User: What is the starting design, and how does it sit on the target?

Reply: It is a nanobody, numbered sequentially along its chain, and it has no reliable pose on the target, the exodeoxyribonuclease 7 small subunit from Bacillota. All structures and binding effects here are computed, not measured.

Target: MKKGMTFEESIARLEEIVAALDEEALSLEEGLKLYEEGVKLADACGKTLENARLKLETLSPQAQQPADGQKE

Starting binder: QVQLVESGGSLVQPGGSLRLSCAASGRTSALGAYGWFRQAPGKEREFVAAIRWRDGDTNYADSAKGRFTLSRDNTKNTVYLQMNSLKPDDTAVYYCAATLVTDLDTDWRAYRYWGQGTQVTVSS

User: Would you expect swapping Ala30 to Leu, in CDR1, to help the binder engage?

Reply: No, predicted engagement seems unaffected. The pose stays uncertain despite the larger hydrophobic side chain, and the start remains the baseline.

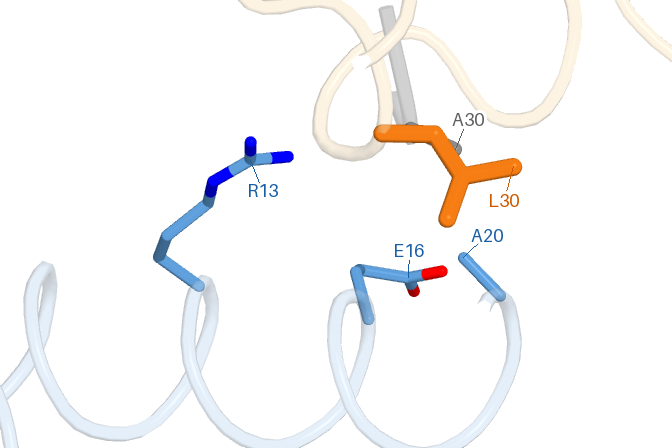
Ala30 to Leu with target Arg13, Glu16 and Ala20; close-ups show old side chains gray, new ones orange and target residues blue. Throughout, dashed lines are the polar contacts of just the one model drawn; the text goes by what most predictions agree on, which may be fewer bonds.

User: Do Ser29 to Gly and Gly32 to Leu reduce affinity?

Reply: Yes, predicted affinity decreases. Neither version docks convincingly, so contacts cannot explain why.

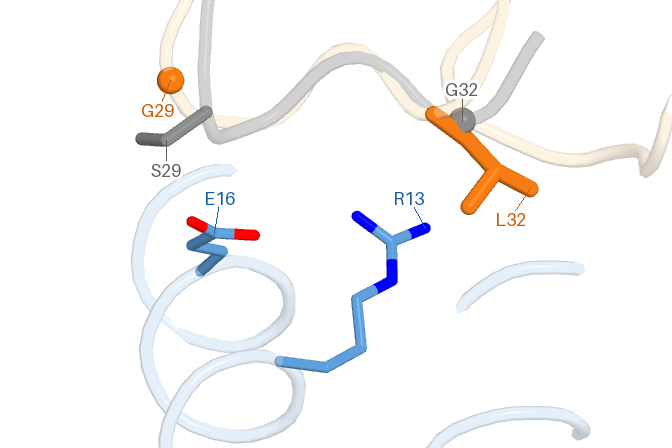
Ser29 to Gly and Gly32 to Leu, with target Arg13 and Glu16.

User: Is Arg112 to Ile, in CDR3, an improvement?

Reply: No, a predicted regression. The pose is unresolved, but losing a positive charge may matter against this glutamate-rich target.

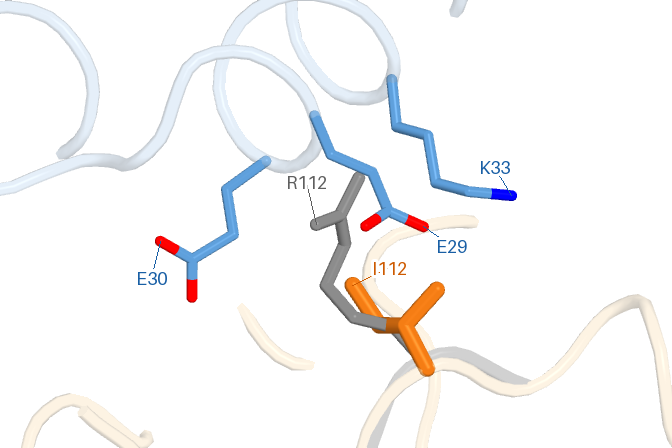
Arg112 to Ile, old binder overlaid on the new pose, with target Glu29, Glu30 and Lys33.

User: With Leu100 to Asn and Asp105 to Asn, is the complex more or less stable?

Reply: Less stable, by prediction. CDR3 loses a hydrophobic side chain and a charge, with no dependable pose to show which matters.

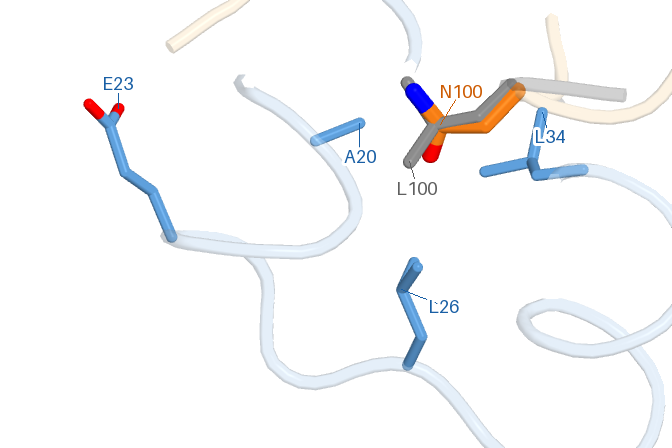
Leu100 to Asn, with target Ala20, Glu23, Leu26 and Leu34.

User: Does Gly32 to Glu strengthen binding?

Reply: No, predicted binding stays about the same. Contacts now emerge: Glu32 packs and forms a salt bridge with target Arg13. It also lies near target Glu37, where repulsion may cancel the benefit. The baseline stands.

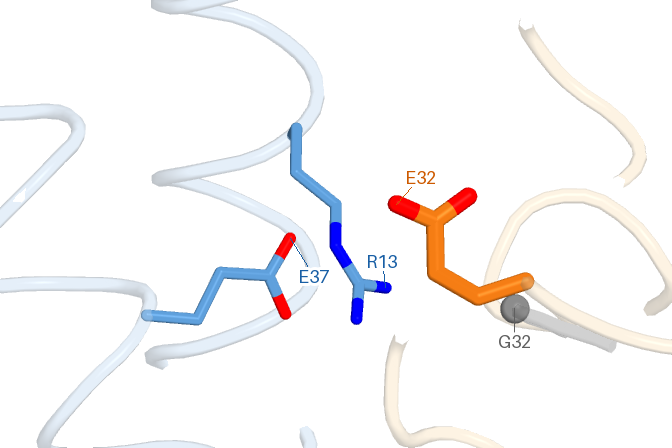
Gly32 to Glu, with target Arg13 and Glu37.

User: Classify Gly32 to Asp, Leu100 to Trp and Arg112 to Ile together: affinity-enhancing, affinity-reducing or neutral?

Reply: Affinity-reducing in the model, with no clear pose. Ile112 is already unfavorable alone, so this says little about the other swaps.

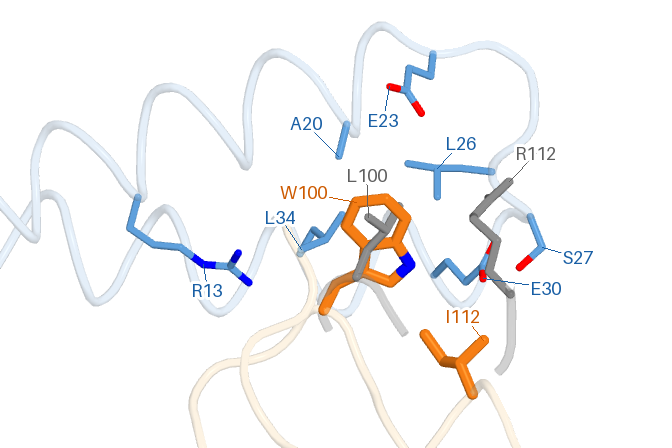
Leu100 to Trp and Arg112 to Ile, with target residues including Ala20, Glu23, Leu26 and Glu30.

User: Would you expect Leu100 to Phe with Asp103 to Glu to help?

Reply: No, predicted engagement is essentially unchanged. Both swaps preserve side-chain character, and the binder still finds no definite seat.

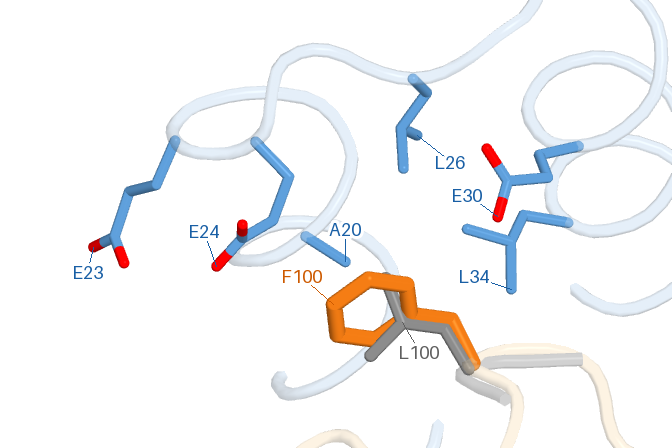
Leu100 to Phe, with target residues including Ala20, Glu24, Leu26 and Leu34.

User: Does Arg112 to Ala reduce affinity?

Reply: Yes, computed affinity falls. Placement remains uncertain, but small and bulky uncharged replacements both do worse, suggesting that arginine's charge or reach is useful.

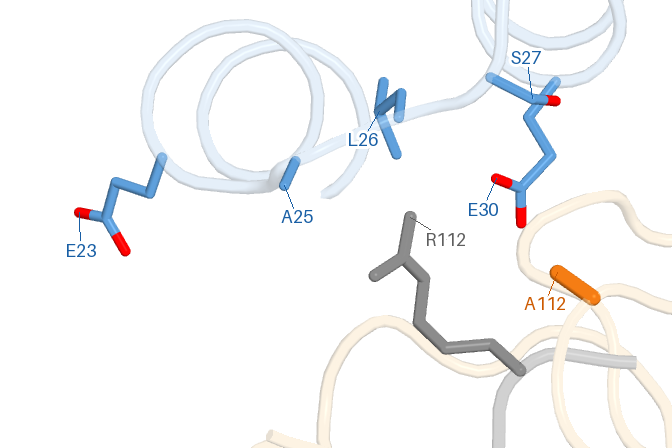
Arg112 to Ala, with target residues including Glu23, Ala25 and Glu30.

User: Do Val101 to Trp and Thr102 to His improve binding?

Reply: No, a regression is predicted. Two rings enter CDR3, with no trustworthy contacts to explain the result. The start is still the baseline.

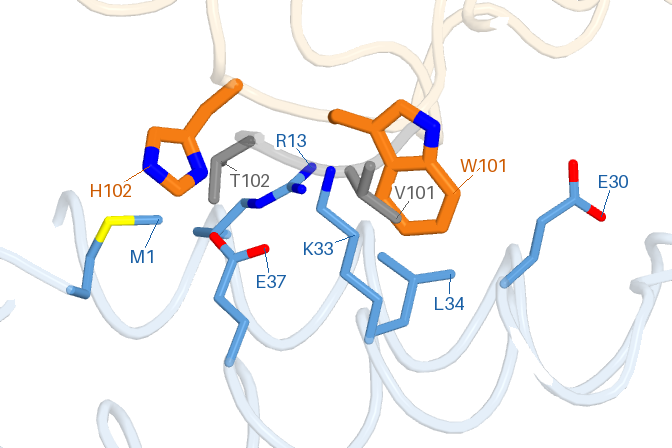
Val101 to Trp and Thr102 to His, with target residues including Arg13, Lys33 and Leu34.

User: With Ala30 to Ser, Gly32 to Ala and Arg54 to Tyr, is the complex more or less stable?

Reply: More stable, the model predicts, and a defined pose appears. Ser30's backbone hydrogen-bonds to target Arg13, which Ala32 just grazes. In CDR2, Tyr54 rests against target Met5, a plausible hydrophobic partner for its ring. No swap can take sole credit, and all three enter the new baseline.

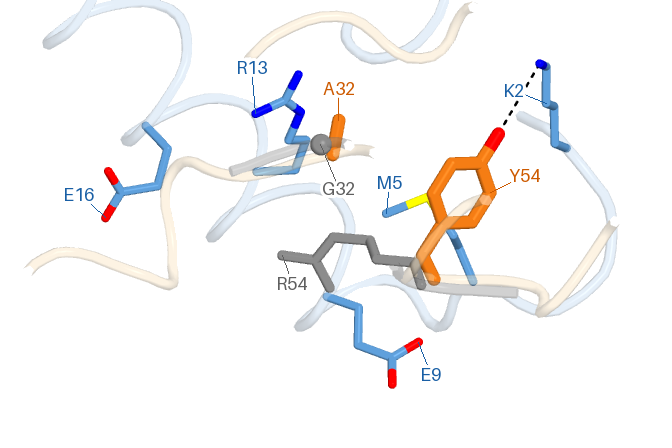
Arg54 to Tyr and Gly32 to Ala, with target residues including Met5, Glu9 and Arg13.

User: Do Ser30 to Gly, Val101 to Ile and Asp103 to Asn strengthen binding?

Reply: No, predicted binding gets much weaker. In the baseline, Ser30 bonds to target Arg13, Val101 packs against target Lys33 and Leu34, and Asp103 forms a salt bridge with Lys33. Now the pose dissolves. Losing that charge pair or loosening CDR1 with glycine could contribute.

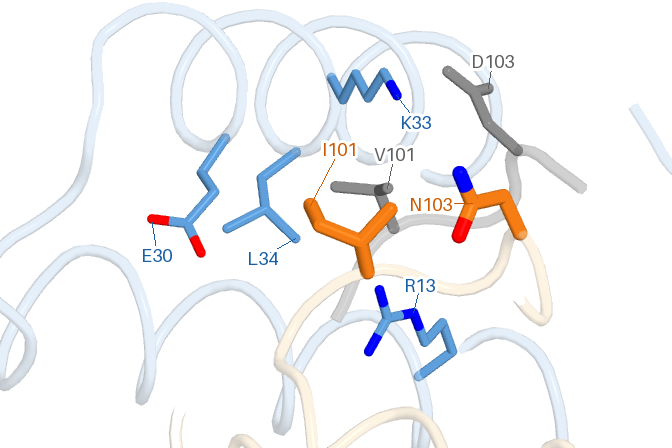
Val101 to Ile and Asp103 to Asn, with target Arg13, Glu30, Lys33 and Leu34.

User: How would you classify Arg27 to Ser, Tyr54 to Phe and Arg112 to Glu?

Reply: Strongly affinity-reducing, by prediction. Baseline Arg27 forms salt bridges with target Glu16, Glu23 and Glu24, while Arg112 pairs with target Glu30 and hydrogen-bonds to Ala25's backbone. Removing one charge and reversing the other probably explains why the pose is lost, though Tyr54, against target Met5, also loses its hydroxyl.

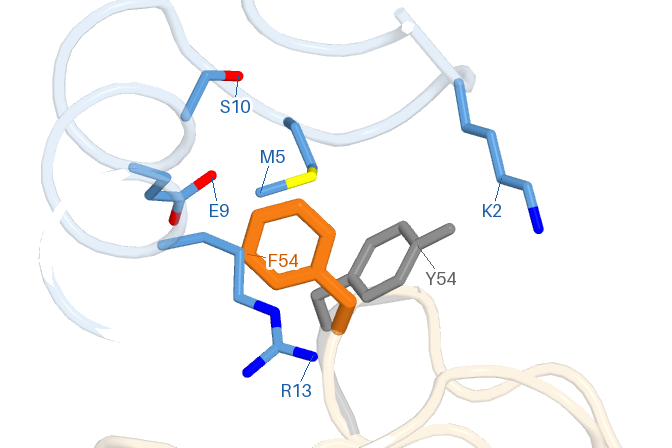
Tyr54 to Phe, overlaid on the earlier design's pose, with target residues including Met5, Glu9 and Arg13.

User: Would you expect Arg27 to Thr, Ser29 to Asn and Tyr113 to Gly to help?

Reply: No, they should hinder engagement badly, with no reliable pose predicted. Arg27's salt bridges go again, along with Ser29's hydrogen bond to target Glu16 and Tyr113's light touch on target Glu24. This hints that the acidic patch matters, without isolating any swap.

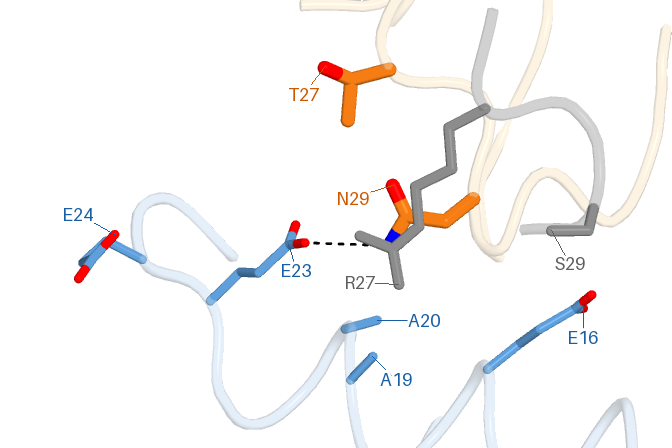
Arg27 to Thr and Ser29 to Asn, with target residues including Glu16, Glu23 and Glu24.

User: Does Trp53 to Asn, in CDR2, reduce affinity?

Reply: No, predicted affinity rises greatly, making this the baseline. Trp53 has no consistent target contact and Asn53 only brushes target Glu16, but the pose shifts. Ser30 gains packing against target Ala19 and Ala20, and Arg27 against Glu23. Arg27 and Ser29 lose their bonds to Glu16, and Val101 leaves target Lys33. Removing the bulky ring may let the binder settle better.

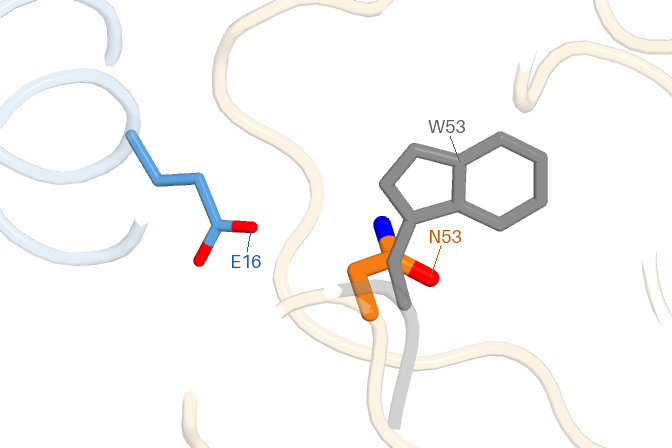
Trp53 to Asn, old binder overlaid on the new pose, with target Glu16.

User: Is Ala32 to Tyr an improvement?

Reply: No, a predicted regression. Ala32 skims target Arg13 and Glu16, whereas Tyr32 packs against Arg13. Leu100 gains contact with target Ala20, and Val101 with Glu30 and Leu34. However, Ser30 and Leu100 both lose target Glu24, including Ser30's hydrogen bond, which may outweigh those gains.

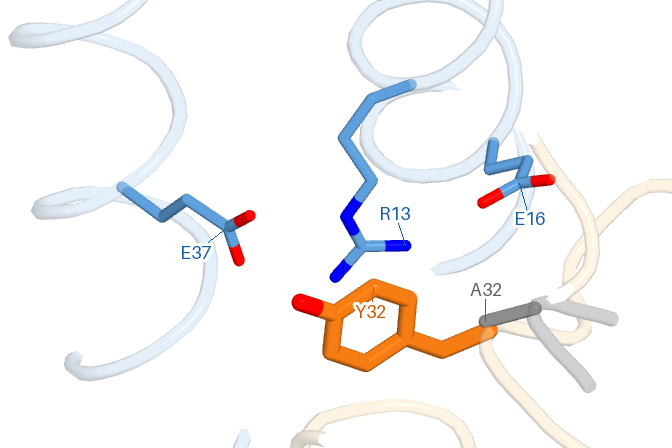
Ala32 to Tyr, with target Arg13, Glu16 and Glu37.

User: With Val101 to Met and Trp108 to Pro, is the complex more or less stable?

Reply: More stable in the prediction, so both join the baseline. Val101 hardly reaches target Arg13, while the longer, flexible Met101 lies against target Glu30, Lys33 and Leu34. Arg112 also gains packing on target Glu24. Position 108 makes no lasting contact either way, but proline could shape the loop, so the credit cannot be divided.

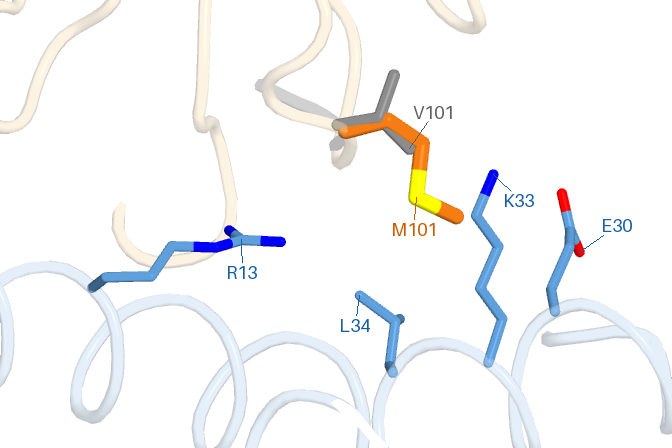
Val101 to Met, with target Arg13, Glu30, Lys33 and Leu34.

User: Does Thr102 to Asp strengthen binding?

Reply: No, predicted binding holds about level. Asp102 keeps threonine's packing against target Arg13 and adds salt bridges with Lys2 and Arg13. Like Glu32, though, it approaches target Glu37, which may offset the attraction. Thr102 stays.

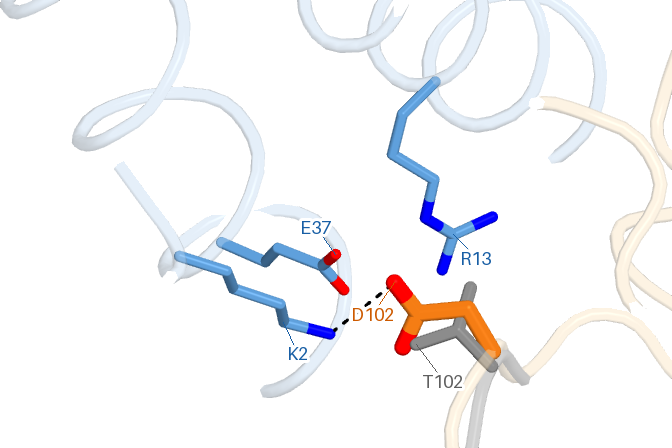
Thr102 to Asp, with target Lys2, Arg13 and Glu37.

User: How would you classify Ala32 to Val with Tyr113 to Ala?

Reply: Sharply affinity-reducing in the model, with no dependable pose left. Baseline Tyr113 packs against and hydrogen-bonds to target Glu24, and alanine cannot replace its ring or hydroxyl. Valine may also crowd the spot where Ala32 grazes target Arg13 and Glu16.

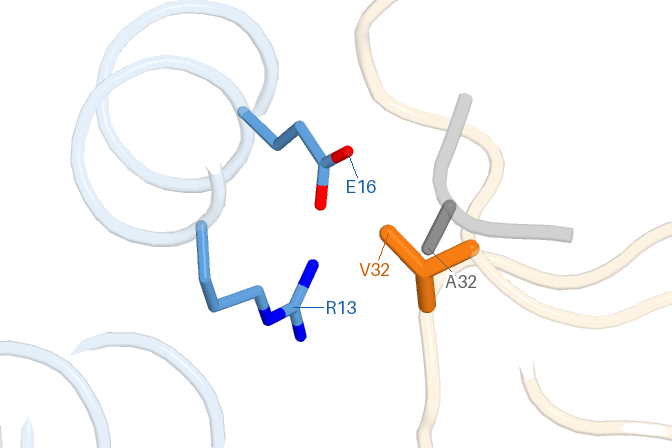
Ala32 to Val, with target Arg13 and Glu16.

User: Which design is best overall?

Reply: The one carrying Ser30, Ala32, Asn53, Tyr54, Met101 and Pro108. It is predicted to bind far better than the start, with a confidently modelled interface.

Final binder: QVQLVESGGSLVQPGGSLRLSCAASGRTSSLAAYGWFRQAPGKEREFVAAIRNYDGDTNYADSAKGRFTLSRDNTKNTVYLQMNSLKPDDTAVYYCAATLMTDLDTDPRAYRYWGQGTQVTVSS

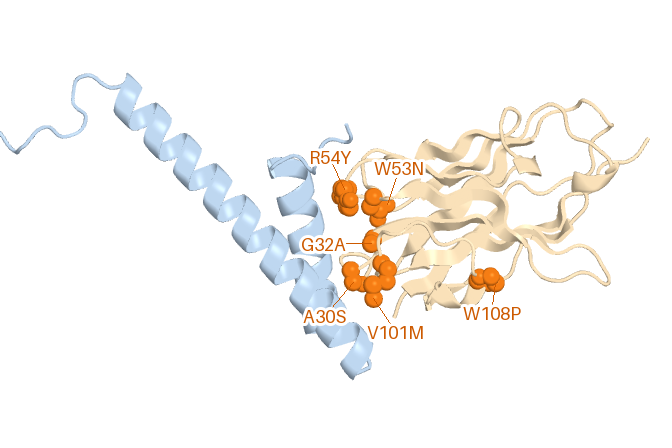
The final complex, target pale blue and binder pale orange, with side chains that differ from the start as orange spheres.

User: What does this target want from a binder?

Reply: The predictions favor hydrogen-bond donors and positive charge around target Glu24, which binder Gln1, Ser30, Arg112 and Tyr113 all engage. Arg112 also reaches target Glu30 and Ala25's backbone, and small, polar Ser30 fits against Ala19 and Ala20.

They also favor hydrophobic packing from binder Met101 on target Glu30, Lys33 and Leu34, Tyr54 on Met5, Glu9 and Arg13, and Leu100 on Glu24. Leu100's backbone and Thr102 hold target Arg13.

Avoid tryptophan at binder position 53, tyrosine at 32, and replacing Arg112. Keep Arg27 and Tyr113 too, though that evidence comes only from combined swaps. Acids placed against target Arg13 bring no predicted gain, probably because Glu37 is so close.